Thermonuclease family protein from Desulfovibrio: questions and answers on a minibinder

The target is a thermonuclease family protein from Desulfovibrio.

Target sequence: MKKKFLFIFFVWSTAAIWPLLPTPSPAQPCEVIAAHDGDSLRIRQPDGRSVSVRLYGVDCPELGQPYGDAARDLTERLVGQVVDVQPTGGRSWGRDVAVIVLSDGCTLQAALVEAGLAWVDGRFCHSSECDGWRQAQEQAREARRGLWADEGAVPPWVWRRAKK

Starting binder design: MSEEEKQRQLRAARQYLREQAEEVRRDYLIYKRLLGGREVSEQEKIEFVVDNLKYYGVVSFESPELFEIARQFAREHLQ

The two are predicted to dock like this:
Amino acid sequence: MKKKFLFIFFVWSTAAIWPLLPTPSPAQPCEVIAAHDGDSLRIRQPDGRSVSVRLYGVDCPELGQPYGDAARDLTERLVGQVVDVQPTGGRSWGRDVAVIVLSDGCTLQAALVEAGLAWVDGRFCHSSECDGWRQAQEQAREARRGLWADEGAVPPWVWRRAKK
Amino acid sequence: MSEEEKQRQLRAARQYLREQAEEVRRDYLIYKRLLGGREVSEQEKIEFVVDNLKYYGVVSFESPELFEIARQFAREHLQ
Repeated sequence: MKKKFLFIFFVWSTAAIWPLLPTPSPAQPCEVIAAHDGDSLRIRQPDGRSVSVRLYGVDCPELGQPYGDAARDLTERLVGQVVDVQPTGGRSWGRDVAVIVLSDGCTLQAALVEAGLAWVDGRFCHSSECDGWRQAQEQAREARRGLWADEGAVPPWVWRRAKK
Repeated sequence: MSEEEKQRQLRAARQYLREQAEEVRRDYLIYKRLLGGREVSEQEKIEFVVDNLKYYGVVSFESPELFEIARQFAREHLQ
């Protein structure tokens, strides 16, 4: 497996030779402007435009739900910071669905799950990162972090289903 | 999806429901409490179990066989 990192490096080098096509939509450095809730935020792209982002693969408690404010507060700590936004190509209710990579190389998804402030949403989480996030979820549960400190933690999908 | 993958997921669903029955029941009881005592139909119980299996990544499809697995679980564990 020693050669795979060199291959990835060469892919970056070739992006500069496409004069008529926009570069593929790679990860972009974006400023975080606001957190709407734990898994939804507003960012400013390098061209100055603002867009709404939904976190790929995870599901935070709703704002009216226990731990909803705690999840938003963690994400809100990023306001004013530059993060790497990796689009998945999907959209959700007018939002780009993306992985958010922090300056230390961790994902915002991992940070939320490790803190016990999000579930991995297996309906959508199929990428290679998802197994690591599932392990982090189990570790947060075993350590009783965040929402796991309470017996009978309420999954967001159960909360939403009951409020229909 | 291949027929072999579907059968693997159905076996995984049966195993998950055996191993996680108490957790699924706990989530269902939370759901009932949030409904404020409204009766939950058999069909709604079946759909709850299927949605649970999807949410936790155990299955990624629906079929009559999956609904029957969910129905049997709901009858045994969900009142």

The structures and the effects of mutations described here are computed from modelled interfaces; none has been measured in an experiment.

1. Do R26Y, on the binder's first helix, and F48A and Y56N, on its second, together make the binder bind the target better than the starting design, the first incumbent? No, predicted binding falls sharply. In the incumbent, F48 lies against the target's W157, V158 and R161, Y56 rests on W119, and R26 only grazes G152. The model finds no reliable placement for the variant, so its new contacts can't be read. Losing two aromatic side chains from the interface probably hurts, but the three mutations can't be separated. The incumbent stays.

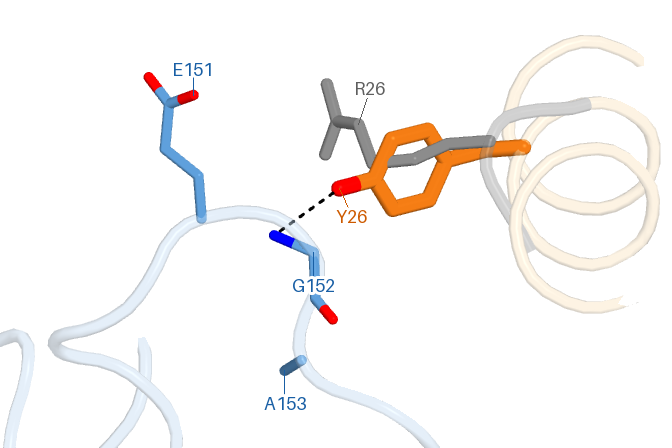
Close-up of R26Y, with the old side chain in gray, the new one in orange and the target's E151, G152 and A153 in blue. In every panel, a dashed line is a polar contact in that particular model; the description keeps to bonds found in a majority of the models.

2. What does the trio E44D, D51R and Y55W, all on helix 2, do to affinity for the target? It reduces it greatly, by prediction. Some contacts improve: D44 and the unchanged E47 each form a salt bridge with the target's R161. W55 keeps most of Y55's neighbors and adds P156, but loses the hydrogen bond to D59. D51 gives up its own salt bridge with R161, and R51 sits near the target's R123 and R160. That crowding of positive charge is a likely cost, though the trio is only tested together. The incumbent stays.

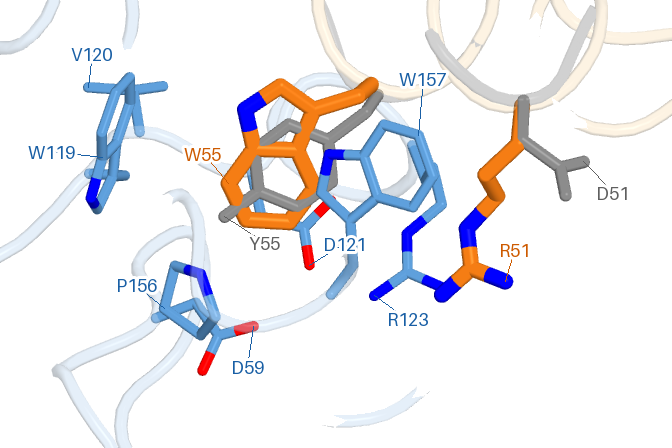
Close-up of Y55W and D51R, with the target's D59, W119, V120, D121, R123, P156 and W157.

3. If the Y31R variant, changed on helix 1, were made, would it lose its grip on the target? Yes, its grip is predicted to loosen greatly. Y31 lies against the target's V158, R161 and A162. With arginine there, the model no longer settles on a dependable pose. This mutation is alone, so the drop belongs to it. A likely reason is that arginine swaps an aromatic ring for a positive charge close to the target's own R161. The incumbent stays.

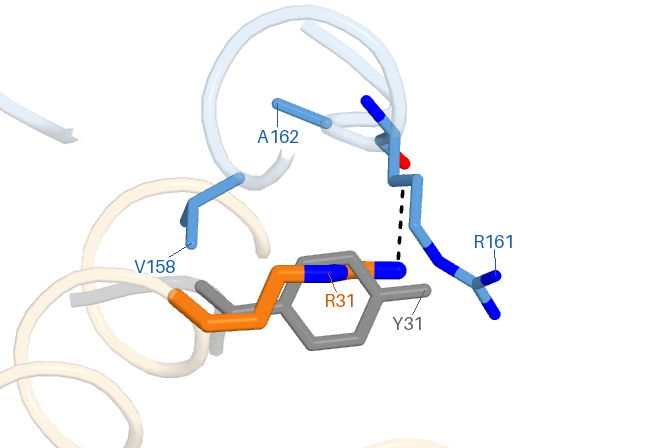
Close-up of Y31R, with the target's V158, R161 and A162.

4. Does combining Y31P on helix 1 with E44D and K54I on helix 2 make the binder bind the target better? No, it is predicted to bind far worse than the incumbent, again without a trustworthy pose. Y31 has the contacts just described, while E44 only brushes the target's R161, and K54 only brushes G122 and R123. Proline tends to disrupt helices and also removes the tyrosine ring, so P31 is a plausible culprit, but the other two mutations may contribute. The incumbent stays.

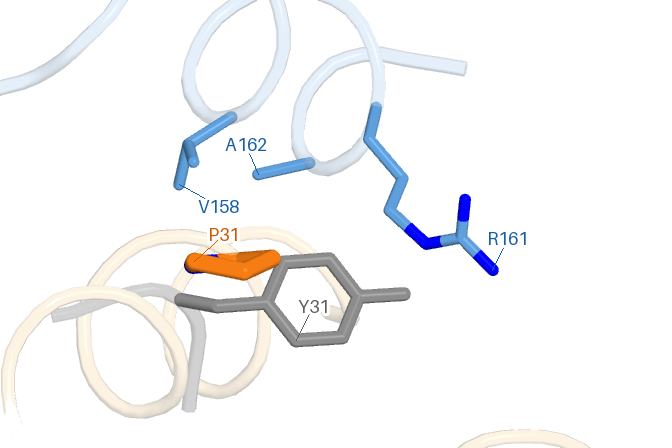
Close-up of Y31P, with the variant laid onto the earlier design's pose and the target's V158, R161 and A162.

5. What does I30L, on helix 1, do to affinity for the target? It raises it, by prediction. Both side chains rest against the target's G152 and V154, so the listed contacts don't explain the gain. Leucine has the same size and greasiness as isoleucine but a different shape, which may suit this spot slightly better. This design becomes the incumbent, and L30 is carried forward.

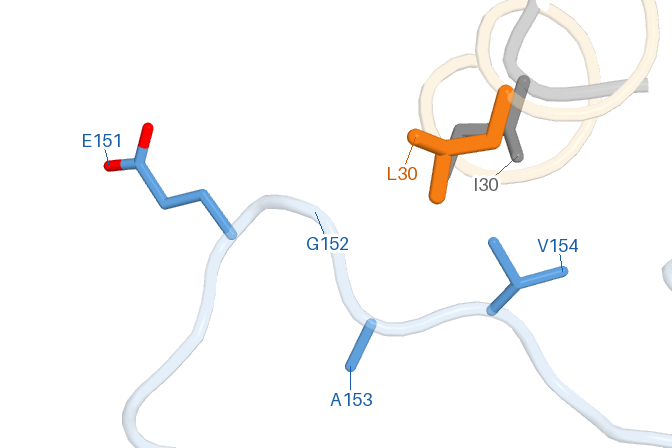
Close-up of I30L, with the target's E151, G152, A153 and V154.

6. If the variant with R26Y and L35M on helix 1 and F48Y on helix 2 were made, would it lose its grip on the target? Yes, its predicted grip loosens greatly, and no dependable pose emerges. In the incumbent, R26 only skims the target's E151, L35 sits against A162, and F48 covers W157, V158 and R161. Tyrosine would add a polar hydroxyl to F48's largely greasy contact, a possible cost, but the blame can't be divided among the three. The incumbent stays.

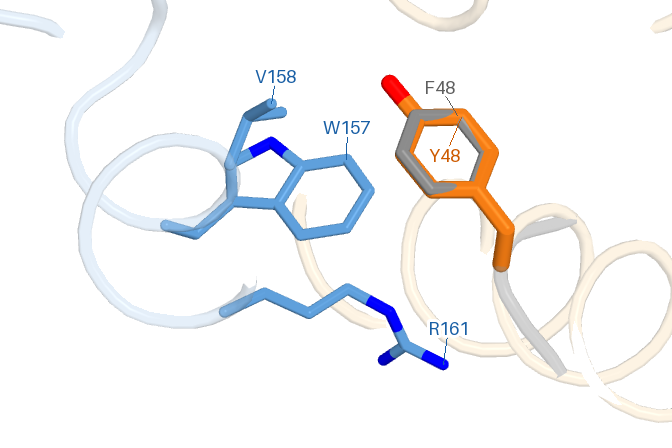
Close-up of F48Y, with the variant laid onto the earlier design's pose and the target's W157, V158 and R161.

7. Does combining L34S on helix 1, E47H on helix 2 and E68D on helix 3 make the binder bind the target better? No, it is predicted to bind worse than the incumbent. L34 nestles against the target's V154, W159 and A162, whereas S34 holds no lasting contact. E47 has a salt bridge with R161; H47 only rests against that arginine. Residue 68 doesn't touch the target either way. Losing greasy surface at 34 probably matters, but the whole binder also sits differently, which clouds the comparison. The incumbent stays.

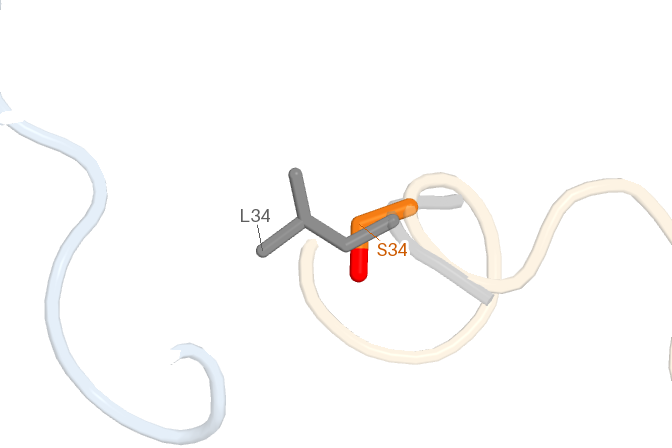
Close-up of L34S, with the old binder laid onto the new pose and no target residue close enough to be drawn.

8. What does D27E, on helix 1, do to affinity for the target? It leaves it about the same, by prediction. Both side chains lie against the target's P155. Glutamate is slightly longer but carries the same negative charge, which fits the lack of change. The incumbent keeps D27.

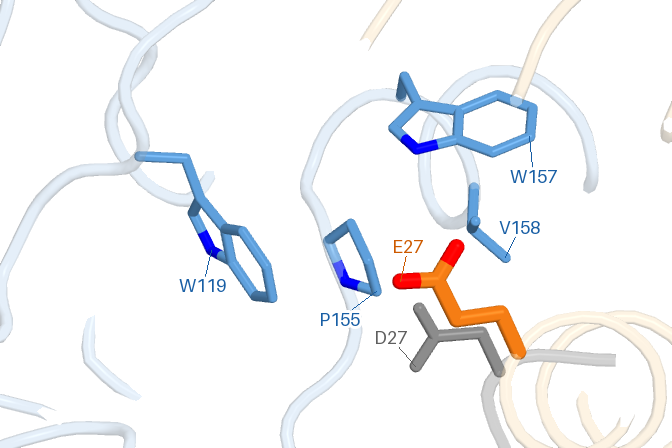
Close-up of D27E, with the target's W119, P155, W157 and V158.

9. If the L35D variant, changed on helix 1, were made, would it lose its grip on the target? Yes, its grip is predicted to loosen. L35 sits snugly against the target's A162, while D35 hardly reaches it, and nearby Y31 loses its contact with V158. The likely reason is that a charged side chain is a poor partner for a small greasy alanine. The mutation is alone, so the loss is its own. The incumbent stays.

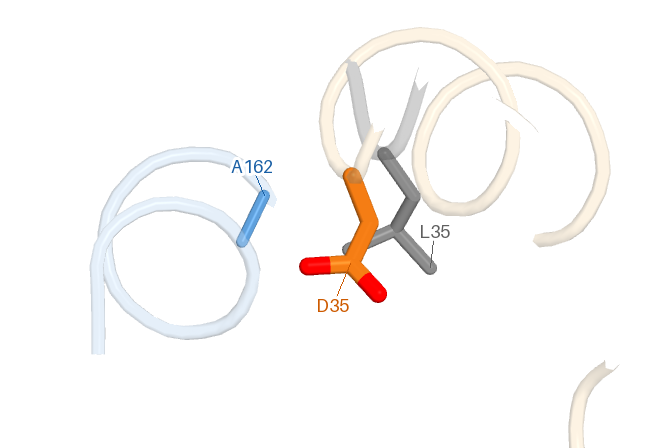
Close-up of L35D, with the target's A162.

10. Does pairing E47N with Y55R, both on helix 2, make the binder bind the target better? No, predicted binding drops sharply, and the pose can't be trusted. Y55 is a busy residue: it hydrogen-bonds to the target's D59, touches W119, D121, R123 and W157, and its backbone bonds with that of G122. E47 has its salt bridge with R161. Arginine at 55 would bring positive charge near R123, a plausible problem, but losing E47 may count too. The incumbent stays.

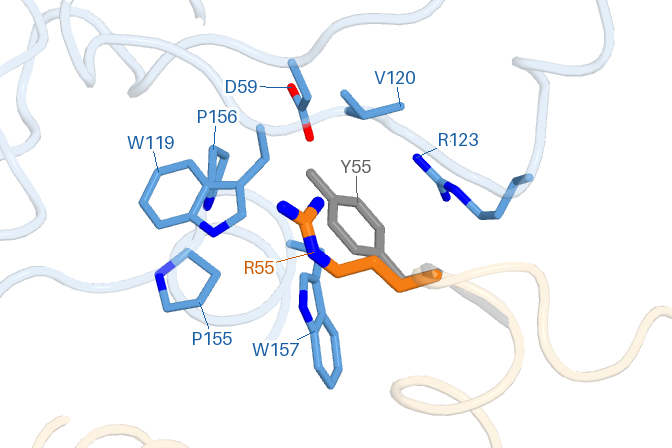
Close-up of Y55R, with the variant laid onto the earlier design's pose and the target's D59, W119, V120, R123, P155, P156 and W157.

11. What does the set D27F on helix 1, with D51W and K54E on helix 2, do to affinity for the target? It reduces it greatly, by prediction, and leaves no reliable pose. D27 touches the target's P155, D51 touches W157 and has a salt bridge with R161, and K54 only skims G122 and R123. Tryptophan can't replace D51's negative charge, which may be part of the loss, but no mutation here is isolated. The incumbent stays.

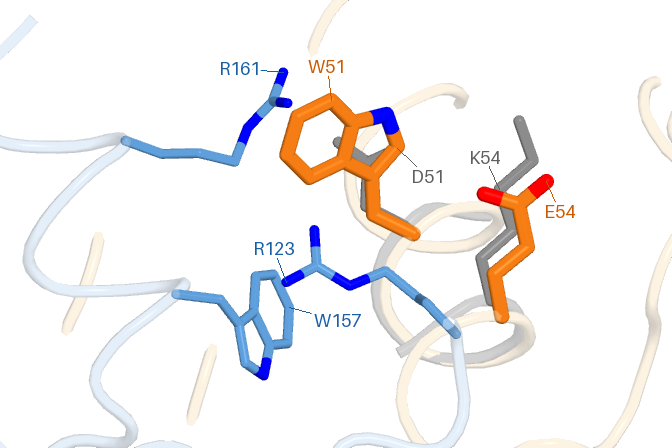
Close-up of D51W and K54E, with the target's R123, W157 and R161.

12. If the variant with L30I on helix 1 and Y55H on helix 2 were made, would it lose its grip on the target? Yes, its predicted grip loosens greatly. I30 keeps V154 but loses G152, and H55 has no lasting contact with the target, although Y56 gains W157. L30I alone would simply restore the starting design, which ranks plainly rather than drastically lower, so Y55H probably accounts for much of the fall. The smaller histidine seems unable to replace tyrosine's contacts. The incumbent stays.

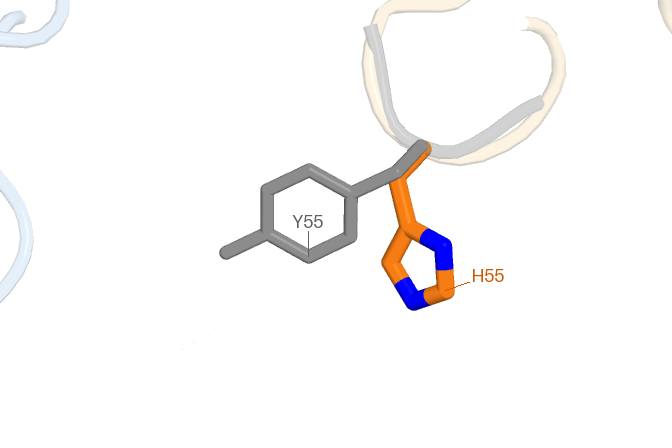
Close-up of Y55H, with the old binder laid onto the new pose and no target residue close enough to be drawn.

13. Does combining Y31F, L34R and L35V, all on helix 1, make the binder bind the target better? No, it is predicted to bind far worse. F31 keeps all of Y31's contacts and V35 still meets the target's A162, but R34 keeps only A162, losing V154 and W159. R33 gains a salt bridge with E151, while D27, L30 and Y55 lose contacts with P155, V154 and D59 respectively. Charge in L34's greasy setting is a likely cost, though not an isolated one. The incumbent stays.

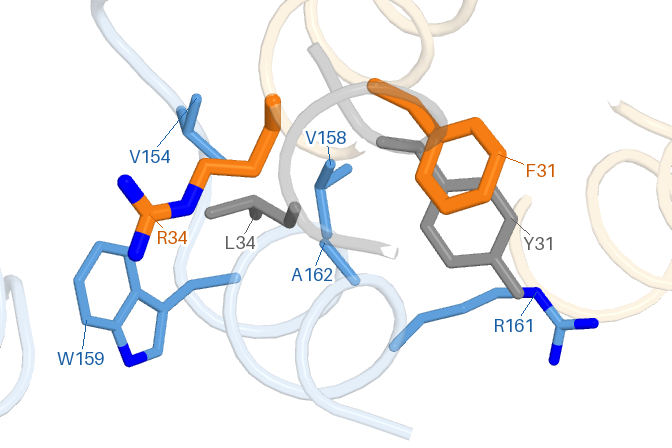
Close-up of Y31F and L34R, with the target's V154, V158, W159, R161 and A162.

14. What does the set E47W, K54Y and Y55V, all on helix 2, do to affinity for the target? It reduces it greatly, by prediction. V55 keeps the backbone bond with G122 and contacts with R123 and W157, but loses D59, W119 and D121. W47 gives up the salt bridge with R161, and the binder's R26 now sits near the target's R141, like charge facing like. Y54 does gain contact with R123. Valine is probably too small to do tyrosine's work, but the mutations come as a set. The incumbent stays.

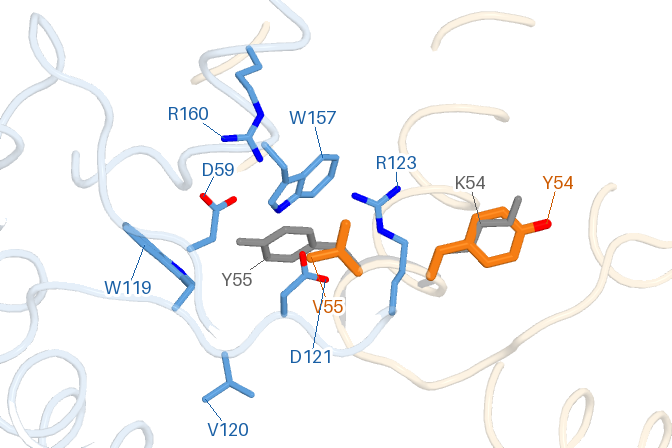
Close-up of Y55V and K54Y, with the target's D59, W119, V120, D121, R123, W157 and R160.

15. If the L35F variant, changed on helix 1, were made, would it lose its grip on the target? Yes, its grip is predicted to loosen greatly. L35 sits against the target's A162, but F35 makes no lasting contact. Phenylalanine is greasy too, so its greater bulk is the likelier problem. The mutation stands alone. The incumbent stays.

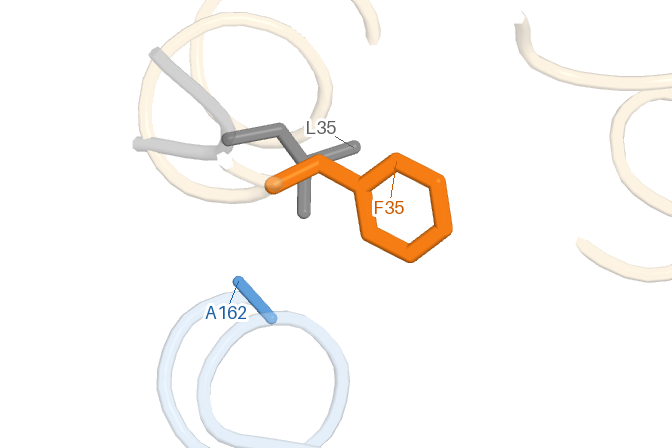
Close-up of L35F, with the target's A162.

16. Does combining I46V and N52A on helix 2 with F61Q in a loop make the binder bind the target better? Yes, predicted binding goes up. Residues 46 and 61 don't touch the target before or after. A52 still rests against W157, as N52 does, while Y56 gains both contact and a hydrogen bond with W157, and Y55 loses W119. Small, nonpolar alanine may suit the tryptophan better, but the gain belongs to the set. All three mutations join L30 in the new incumbent.

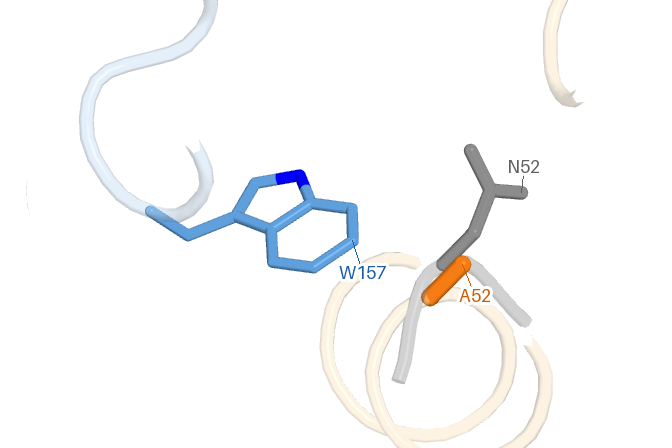
Close-up of N52A, with the target's W157.

17. What does pairing R26K on helix 1 with E47K on helix 2 do to affinity for the target? It raises it, by prediction. R26 hydrogen-bonds to the backbone of the target's A153; K26 instead forms a salt bridge with E151. Residue 47 only skims R161 both before and after. The new pairing of opposite charges may explain the gain, though E47K is not ruled out as a contributor. Both mutations are carried into the new incumbent.

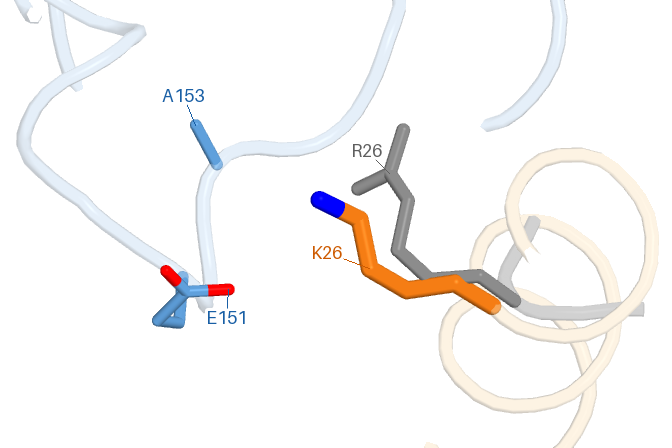
Close-up of R26K, with the target's E151 and A153.

18. If the variant with E44Y, F48Q and Y55E, all on helix 2, were made, would it lose its grip on the target? Yes, its predicted grip loosens greatly, with no dependable pose. F48 covers the target's W157, V158 and R161, and Y55 again has its full set of contacts, including W119; E44 only skims R161. Replacing two aromatic side chains with polar ones is a likely cause, but their shares can't be separated. The incumbent stays.

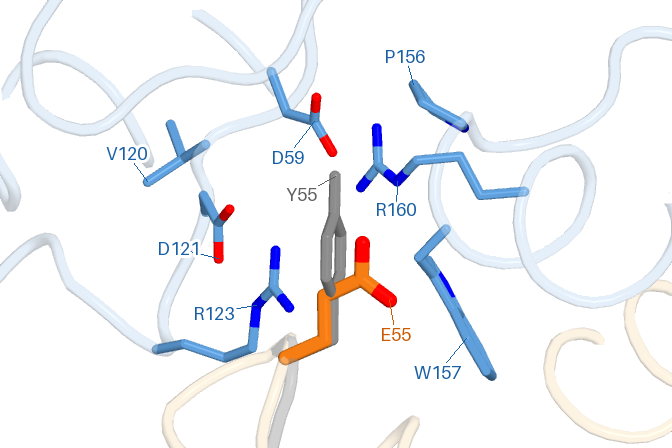
Close-up of Y55E, with the variant laid onto the earlier design's pose and the target's D59, V120, D121, R123, P156, W157 and R160.

The best design overall is therefore the one from question 17, carrying R26K, I30L, I46V, E47K, N52A and F61Q. It is predicted to bind far better than the starting design.

Final design: MSEEEKQRQLRAARQYLREQAEEVRKDYLLYKRLLGGREVSEQEKVKFVVDALKYYGVVSQESPELFEIARQFAREHLQ

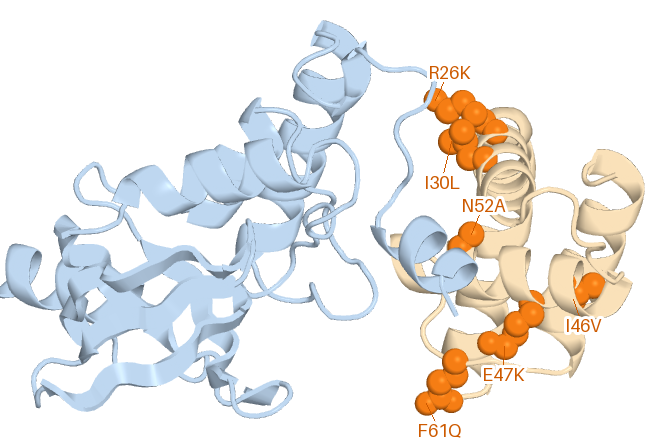
The whole final complex, with the target in pale blue, the binder in pale orange and the side chains that differ from the start as orange spheres.

What does this target want from a binder? The predictions favor two helices that present greasy and aromatic side chains to the target's 152–162 stretch, with charges placed at the edges. On helix 1, leucine is favored over isoleucine at 30. Position 35 favors leucine: aspartate and phenylalanine each fail alone, and methionine and valine appear only in losing sets. Leucine also looks best at 34, where serine and arginine fail in company. Y31 should not become arginine; phenylalanine keeps its contacts, but is tested only within a losing set.

On helix 2, Y55 and F48 look like anchors. Every replacement tried at either comes in a sharply losing set, so the case is strong but not isolated. Alanine at 52 appears in an improving set, beside W157.

For charge, the predictions favor lysine at 26, facing E151, and an acid at 51, facing R161. Either acid serves at 27. An acid at 47 is not essential, since lysine there is part of an improving pair. Best avoided are positive charge at 31, polar or bulky side chains at 35, and, more tentatively, arginine at 51 or 55, near the target's own arginines.